# A nanobody against a YbaB/EbfC family protein from Gordonia

The surface covered by this nanobody consisted mainly of an aspartate-rich helix and a short neighbouring loop on the target, a YbaB/EbfC family nucleoid-associated protein from Gordonia. All structures and binding outcomes described here were estimated by computation, and none was measured.

Target sequence: MTESFDPQQLQHRLLAMQEEIMAAELSGSSPGGEVAVTGDGVGRVSAVRIDPALDRDDLGRLQDLIVAALDDLADRREALAAAKTSALSGGFAAPTFDFGDDAAVPRTSDGLIDLG

Starting nanobody: QVQLQESGGGLVQPGGSLRLSCAASGSIPSIYRMGWYRQVPGKERELVATIQKKDPTLFADSARGRFTISRGNAKNTVYLQMNNLKPEDTAVYYCWSRSLTPFGPTTWGQGTQVTVSS

Here is the predicted structure of the unmutated complex.
Amino acid sequence: MTESFDPQQLQHRLLAMQEEIMAAELSGSSPGGEVAVTGDGVGRVSAVRIDPALDRDDLGRLQDLIVAALDDLADRREALAAAKTSALSGGFAAPTFDFGDDAAVPRTSDGLIDLG
Amino acid sequence: QVQLQESGGGLVQPGGSLRLSCAASGSIPSIYRMGWYRQVPGKERELVATIQKKDPTLFADSARGRFTISRGNAKNTVYLQMNNLKPEDTAVYYCWSRSLTPFGPTTWGQGTQVTVSS
């Protein structure tokens, strides 16, 4: 398996991934399902559905549910992007690089600890 | 399978405080959001609060200024601190969660009763 050394095939896979993200139809909802919003993988919202049983006189509650549905849609967009990126690298979960600064020990280029 | 266990409910007089806890257990993938709904008998459930990681992201208008949501040092536990409780806060409070990997429907706890009675 040497697909990582074929630039034309890698470019084709990247373009296909981008098209899949742009064509995706995602739906986010409030946790109880009172509001649902539909959008694509790049952030366009195309529909909002509100449970007709909601009390229309409680505008604040409706506003909160809309924000929760939009938050869920955003989470689903992030998960879609992560899944597509992982598929290019042969896995489902994108690696996290949150190592961070708590590992301030010098290392060699191969990852071994440099004690001097 | 994720399981949610609420605790901390009870009877309190108006003006009092309660702290609800919700612990997630079982086969726990990356839980991304947690929060609270409540249901007053005879009414629809309403969203009370959400939290992503350690940052609260939403509070119901009725809860603003009186409730605080937080995550504990255990990464799968959330707390709802409820201060200056009023009779209209009487409800069953449900913890909920959503996981990132894999995405699925909302997971609900069994609920804990909060009663504010003069």
């Amino acid at each position: 398996m040497t697909e990582s050394f074929d630039p034309q095939q890698l470019q084709h896979r990247l373009l296909a991934m981008q098209e899949e993200i742009m064509a995706a139809e995602l739906s986010g909802s409030s946790p109880g399902g009172e509001v649902a919003v539909t959008g694509d993988g790049v952030g366009r919202v195309s529909a909002v559905r509100i449970d007709p049983a909601l009390d229309r006189d409680d505008l604040g509650r409706l506003q909160d549910l809309i924000v929760a549905a939009l938050d869920d849609l955003a989470d689903r967009r992030e998960a879609l992007a992560a899944a597509k990126t992982s598929a290019l690298s042969g896995g489902f979960a994108a690696p996290t690089f949150d190592f961070g600064d708590d590992a301030a020990v010098p290392r060699t280029s191969d990852g071994l600890i440099d004690l001097g | 399978q994720v399981q949610l266990q609420e605790s901390g409910g009870g009877l309190v007089q108006p003006g009092g405080s309660l702290r609800l806890s919700c612990a997630a257990s079982g086969s726990i993938p990356s839980i991304y959001r947690m929060g609270w709904y409540r249901q007053v008998p005879g009414k629809e459930r309403e969203l009370v609060a959400t939290i992503q990681k350690k940052d609260p992201t939403l509070f119901a208008d009725s809860a603003r200024g009186r409730f605080t949501i937080s995550r504990g040092n255990a990464k799968n536990t959330v707390y709802l601190q409820m201060n200056n409780l009023k009779p209209e806060d009487t409800a069953v409070y449900y913890c909920w969660s959503r996981s990132l990997t894999p995405f699925g429907p909302t997971t609900w706890g069994q609920g804990t009763q909060v009663t504010v009675s003069s």

Residues are numbered sequentially along each chain, not by an antibody scheme. Substitutions were always in the binder, and each variant was built on and compared with the parent, the best design up to that point.

## CDR3 and CDR2 along the loop and helix

Variant 1 examined Arg98→Tyr + Leu100→Met + Thr106→Val, which greatly diminished predicted binding. In the parent, Arg98 hydrogen-bonded to the target's loop at Ser29 and Ser30 and formed a salt bridge with its helix at Asp72. Leu100 rested on target Ala79, and Thr106 hydrogen-bonded to the backbone of target Pro31. The variant could not be placed reliably, plausibly because tyrosine lacks the charge and valine the hydroxyl.

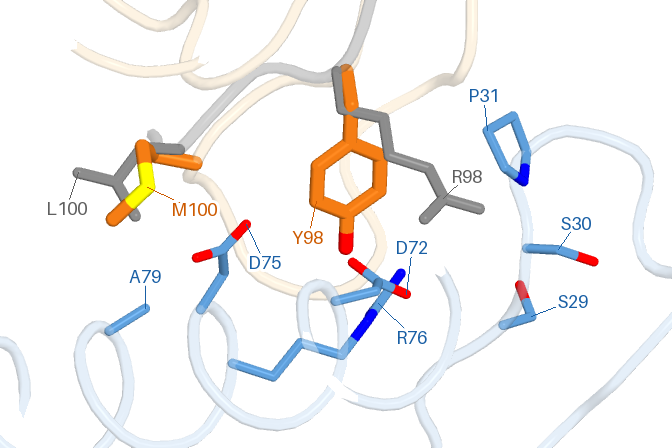
Arg98→Tyr and Leu100→Met laid onto the parent's pose near target Ser29, Asp72 and Ala79, with old side chains gray, new ones orange and target residues blue. The close-ups each come from a single predicted structure, whose polar contacts are dashed; only those that persist from model to model count as bonds in the text.

With Leu58→Phe + Thr106→Ser, modelled binding moved sharply downward. Leu58, in CDR2, had lain against target Asp64, Val67 and Ala68. No dependable pose emerged to show whether the larger ring crowded that helix or serine, lacking threonine's methyl group, fitted target Pro31 less well.

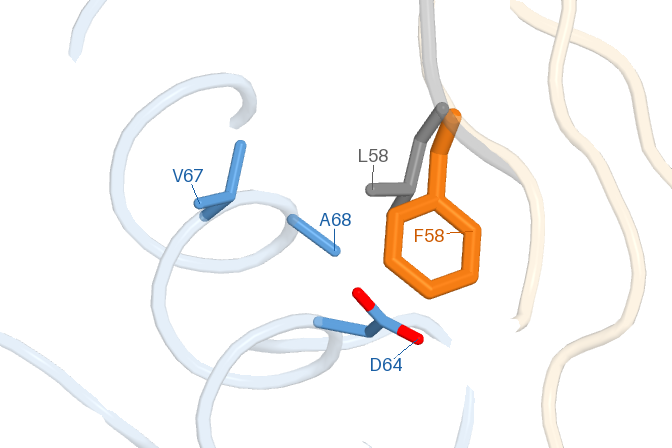
Leu58→Phe laid onto the parent's pose beside target Asp64, Val67 and Ala68.

Introduced into the parent, Phe59→Ile + Arg98→Thr produced a large predicted loss in binding. Phe59 had only grazed target Asp64, so suspicion fell on position 98, where a short, neutral threonine could hardly span the loop and helix. The variant's placement was uncertain.

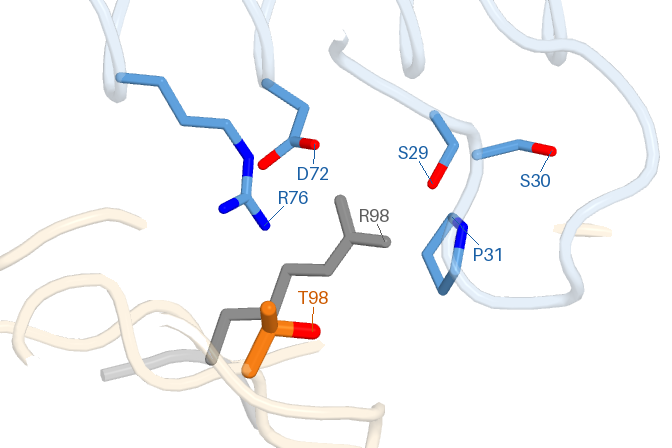
Arg98→Thr with target Ser29, Ser30, Pro31, Asp72 and Arg76.

Carrying Arg98→Leu + Leu100→Val + Gly104→Asp, the nanobody was expected to bind far more loosely. Leucine could supply neither Arg98's hydrogen bonds nor its salt bridge, and valine shortened the side chain facing target Ala79. Gly104 had merely brushed target Arg76. Without a credible pose, these effects could not be separated.

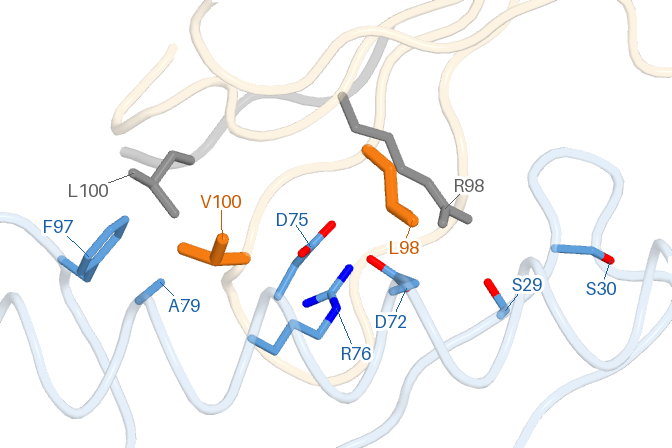
Arg98→Leu and Leu100→Val near target Ser29, Asp72, Arg76 and Ala79.

The predicted affinity conferred by Tyr32→Phe + Phe59→Leu + Arg98→Tyr trailed the parent's by a wide margin, again with no trustworthy pose. Tyr32, in CDR1, had leaned on target Asp75 and lost only a hydroxyl. The recurring removal of Arg98 was the likelier cause, although it was never tested alone.

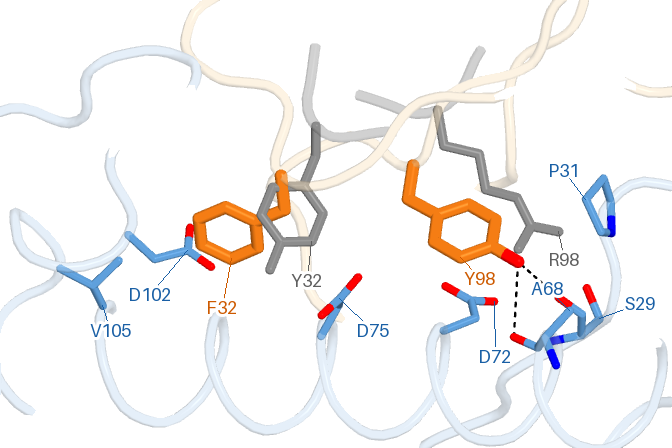
Arg98→Tyr and Tyr32→Phe near target Ser29, Pro31, Asp72 and Asp75.

## CDR1, CDR2 and the residues around the acidic helix

Thr57→Tyr + Leu58→Ser + Gly104→Gln was predicted to leave the binder about as able to bind as before. None of the new side chains held a lasting contact, but the pose shifted and framework Leu47 settled against target Asp64 and Leu65. Leu58's packing therefore appeared replaceable. The starting design remained the parent.

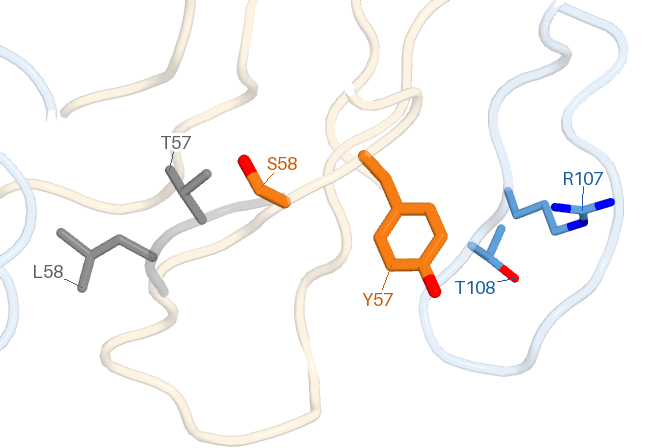
Leu58→Ser and Thr57→Tyr, with the old binder laid onto the new pose, near target Arg107 and Thr108.

Variant 7 examined Tyr32→Arg + Leu58→Val, which enhanced predicted binding. Arg32 kept tyrosine's packing against target Asp75 and added salt bridges to the target's Asp75, Glu78 and Asp98. Val58 made no persistent contact. As the pose adjusted, binder Arg45 hydrogen-bonded to the backbone of target Gly32, and binder Leu100 met target Asp75. A long cationic side chain among carboxylates was the most plausible source of the gain, and both substitutions passed into the new parent.

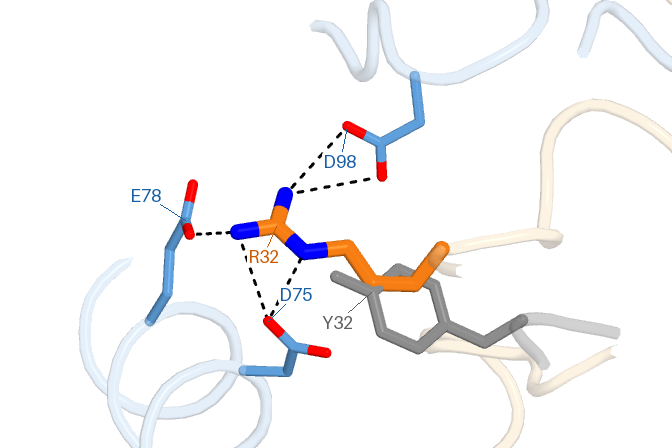
Tyr32→Arg with target Asp75, Glu78 and Asp98.

After Arg33→Tyr + Thr106→Ile, computed binding fell steeply, and no reliable pose remained. Arg33 had formed salt bridges with target Asp71 and Asp75, which tyrosine could not reproduce. Isoleucine also removed the hydroxyl beside target Pro31, so both the helix and the loop may have lost a partner.

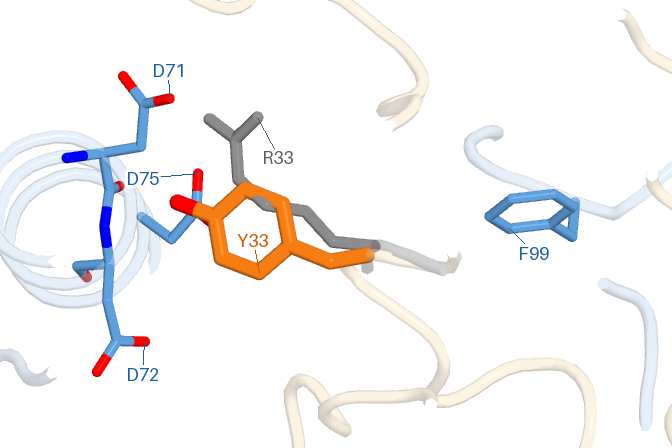
Arg33→Tyr laid onto the parent's pose near target Asp71, Asp72 and Asp75.

Arg33→Ile + Lys53→Arg + Thr106→Asn produced a large loss in predicted binding, leaving the pose unresolved. Position 53, which had touched Phe97 and Asp98 in the target's tail, stayed positive. Position 33, however, now offered only hydrocarbon to the helix aspartates, and asparagine may have suited target Pro31 less well than threonine.

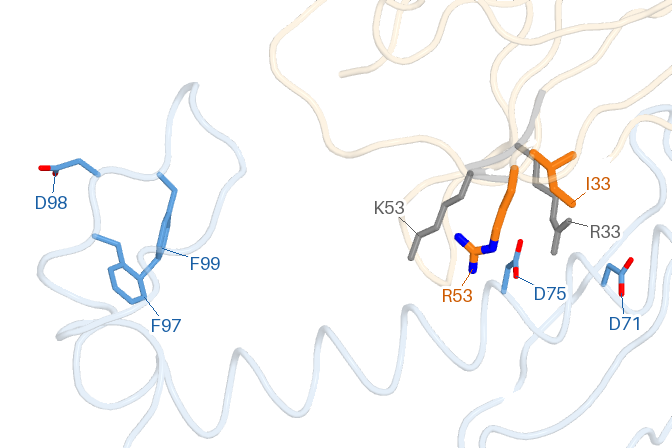
Arg33→Ile and Lys53→Arg near target Asp71, Asp75, Phe97 and Asp98.

With Ile28→Thr + Pro29→Ser in place, the nanobody was expected to bind much as before. Neither CDR1 position engaged the target consistently, before or after. A shift in pose relieved the like-charge approach of binder Arg98 to target Arg76 without evident benefit, and the parent was retained.

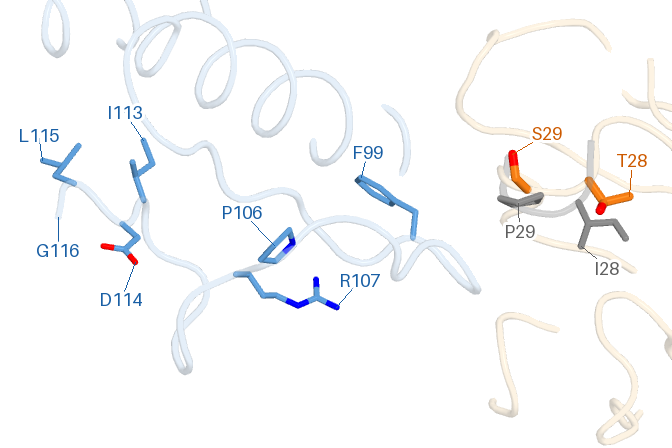
Ile28→Thr and Pro29→Ser near target Phe99, Pro106 and Arg107.

The modelled affinity of Trp96→Ser + Leu100→Ile fell far short of the parent's. Trp96 had lain against target Pro31, and Leu100 against target Asp75. An aromatic face suits a proline ring, so shrinking it to serine probably removed useful packing, but no firm pose was available to confirm this.

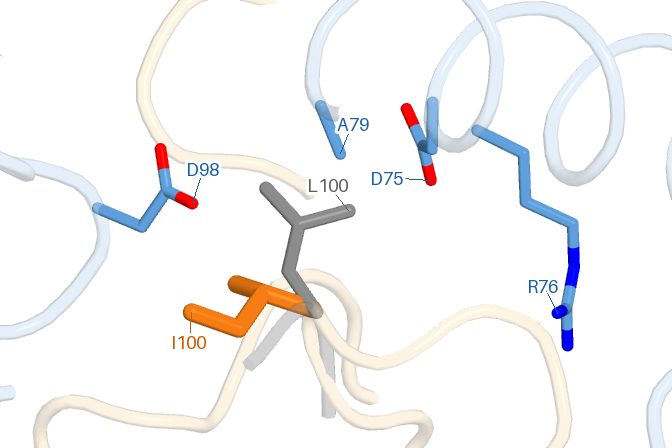
Leu100→Ile laid onto the parent's pose near target Asp75, Arg76 and Ala79.

Arg32→Asp + Phe59→Tyr was predicted to leave the binder much less able to bind. Asp32 lost the salt bridges and only skimmed the target's Phe97 and Phe99, while Tyr59 gave up packing against target Asp64 and Val67. The pose moved, and binder Arg33 lost its packing against target Asp71. Repulsion between Asp32 and the acidic helix was a likely contributor.

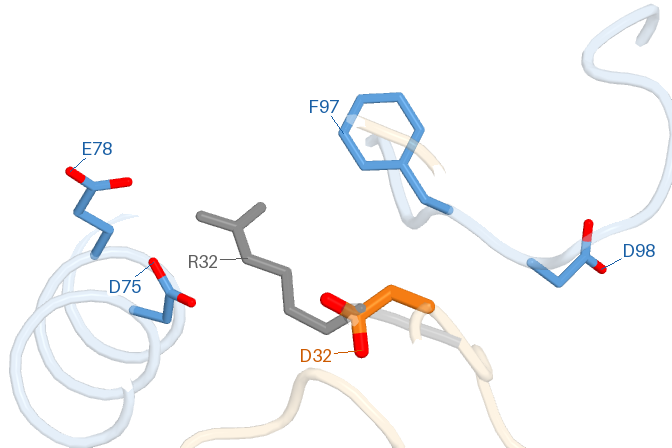
Arg32→Asp with target Asp75, Glu78, Phe97 and Asp98.

Variant 13 examined Ile31→Trp + Gly104→Trp, which diminished predicted binding. Ile31 had rested on target Phe99 and Gly104 had lain near target Arg76, but neither tryptophan found a stable partner. In the shifted pose, binder Arg32 lost its salt bridges to target Asp75 and Glu78, suggesting that the added bulk acted indirectly.

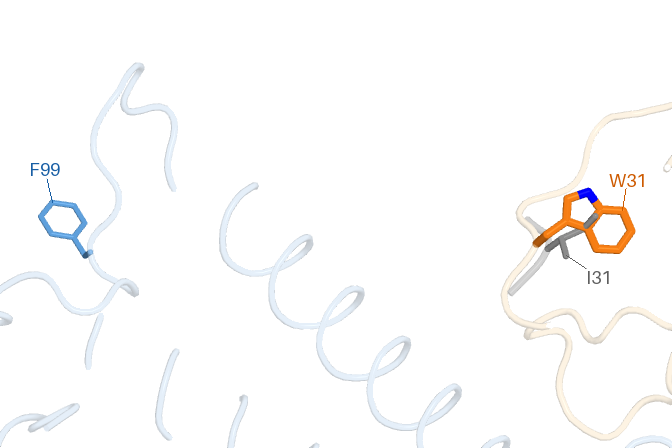
Ile31→Trp beside target Phe99.

## The CDR3 tip and the adjoining helix face

With Phe59→Ile + Pro102→Met, modelled binding moved upward. Pro102 had made no sustained contact, whereas Met102 packed against target Ala79 and Leu80 and hydrogen-bonded through its backbone to target Arg76. The pose shifted so that binder Gly104 also bonded to that arginine, Phe103 moved onto target Leu26, and Leu100 reached target Glu78. Ile59 retained only a glancing contact with target Asp64. The gain probably came from the CDR3 tip, where methionine offered a flexible nonpolar side chain and freed the backbone from proline's constraint. This variant became the parent.

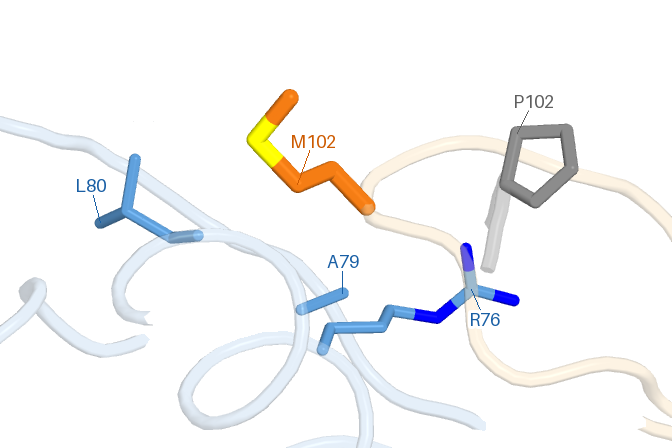
Pro102→Met, with the old binder laid onto the new pose, beside target Arg76, Ala79 and Leu80.

Introduced into that parent, Lys53→Val + Ile59→Gly + Phe103→Tyr produced a predicted gain in binding. Tyr103 lay against target Leu26 as phenylalanine had, and positions 53 and 59 lost their marginal contacts. In the adjusted pose, binder Val58 left target Asp64, and binder Asp61 no longer sat close to that like charge. Relief of repulsion may have helped, but the contacts did not clearly explain the gain. All three substitutions were carried forward.

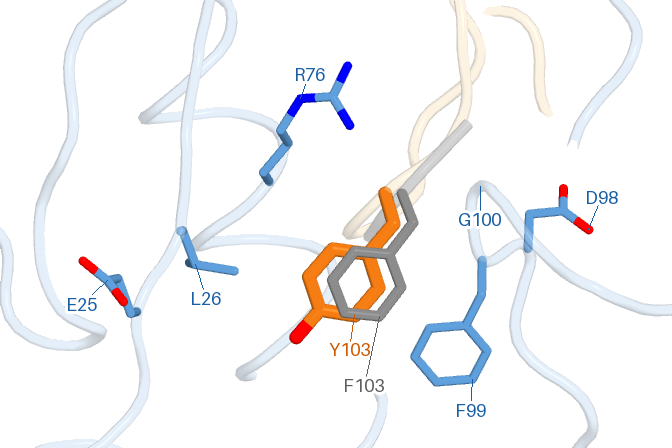
Phe103→Tyr, with the old binder laid onto the new pose, near target Glu25, Leu26 and Arg76.

Bearing Arg32→Met + Arg33→Pro, the nanobody was expected to bind far more loosely. The arginines had together paired with target Asp71, Asp75 and Glu78. Met32 held no regular contact, and Pro33 scarcely reached Asp75. Binder Tyr103 also left target Leu26, suggesting that the CDR1 charges helped to position the whole interface.

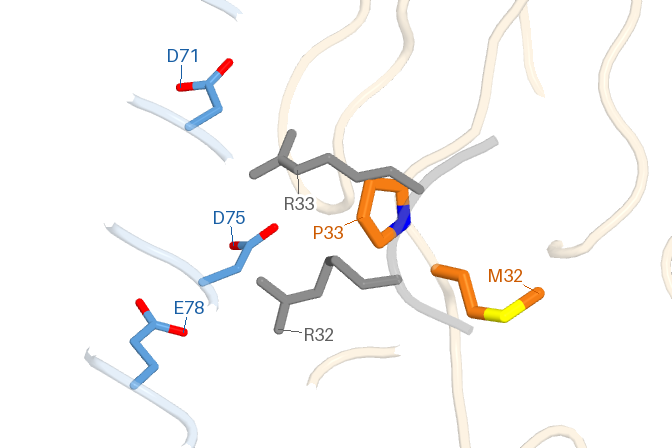
Arg32→Met and Arg33→Pro with target Asp71, Asp75 and Glu78.

The predicted affinity conferred by Leu100→Arg + Tyr103→Ile lagged far behind the parent's. Arg100 exchanged leucine's packing for a salt bridge with target Glu78, and Ile103 lost contact with target Leu26. Binder Met102 left target Leu80, and binder Gly104 lost its bond to target Arg76. The added charge apparently could not compensate for a poorly seated CDR3 tip.

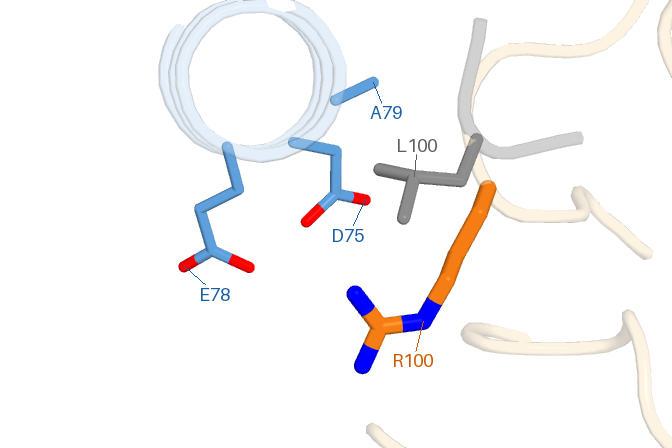
Leu100→Arg with target Asp75, Glu78 and Ala79.

Arg33→Ala + Arg98→Lys was predicted to leave the binder less able to bind. Ala33 lost the salt bridges to target Asp71 and Asp75, although binder Gln52 gained a hydrogen bond to Asp71. Lys98 kept the salt bridge to target Asp72 and the bond to the backbone of target Ser29, but not those to the Ser29 side chain or Ser30. Retained charge may explain why this loss was milder than with neutral residues at position 98, though the parents and accompanying substitutions differed.

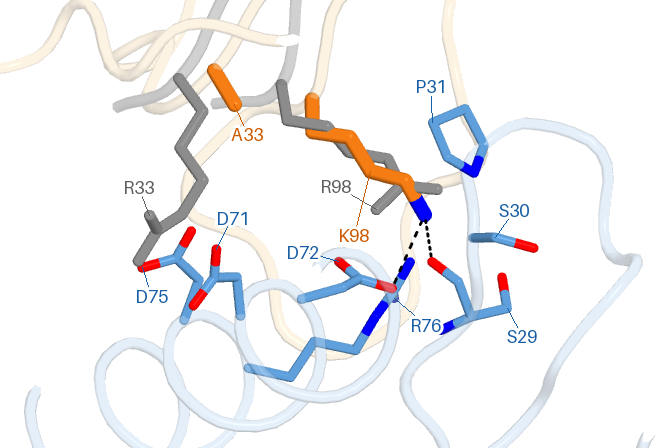
Arg98→Lys and Arg33→Ala near target Ser29, Ser30, Asp71, Asp72 and Asp75.

## The complete interface

The best design was variant 15, which differed from the start by Tyr32→Arg + Lys53→Val + Leu58→Val + Phe59→Gly + Pro102→Met + Phe103→Tyr. It was predicted to bind far better than the starting nanobody, with a confidently modelled interface.

Final nanobody: QVQLQESGGGLVQPGGSLRLSCAASGSIPSIRRMGWYRQVPGKERELVATIQVKDPTVGADSARGRFTISRGNAKNTVYLQMNNLKPEDTAVYYCWSRSLTMYGPTTWGQGTQVTVSS

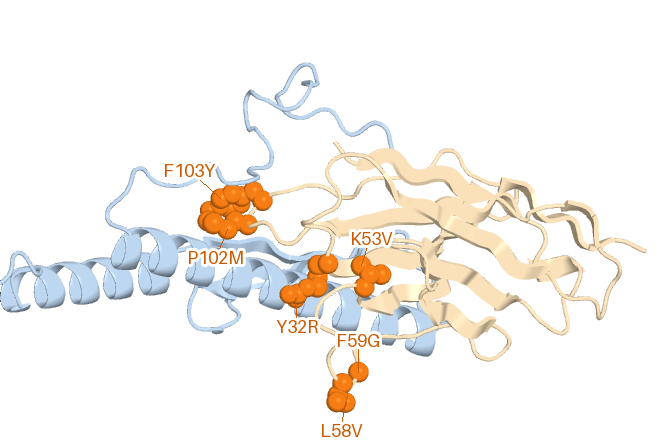
The final complex, with the target pale blue, the binder pale orange and side chains that differ from the start shown as orange spheres.

Against this target, the predictions favored long, positively charged side chains facing the acidic helix: binder Arg32 at target Asp75 and Glu78, Arg33 at Asp71 and Asp75, and Arg98 linking Asp72 to the Ser29–Ser30 loop. Around target Pro31 and Gly32, the favored designs kept the binder's aromatic Tyr37, Trp96 and Trp108, together with the small, hydrogen-bonding Thr106. At the CDR3 tip they combined Leu100 along the helix, a flexible nonpolar residue at 102 for target Ala79 and Leu80, an aromatic ring at 103 for target Leu26, and Gly104 bonding through its backbone to target Arg76. Binder positions 28, 29, 53, 58 and 59 appeared to need no direct contact.

The predictions disfavored variants that removed any of those arginines, placed an acid at 32, replaced Trp96 or Thr106, added tryptophans at 31 and 104, or traded CDR3 packing for extra charge. Because substitutions were always made in combination, these preferences remained inferences about each position.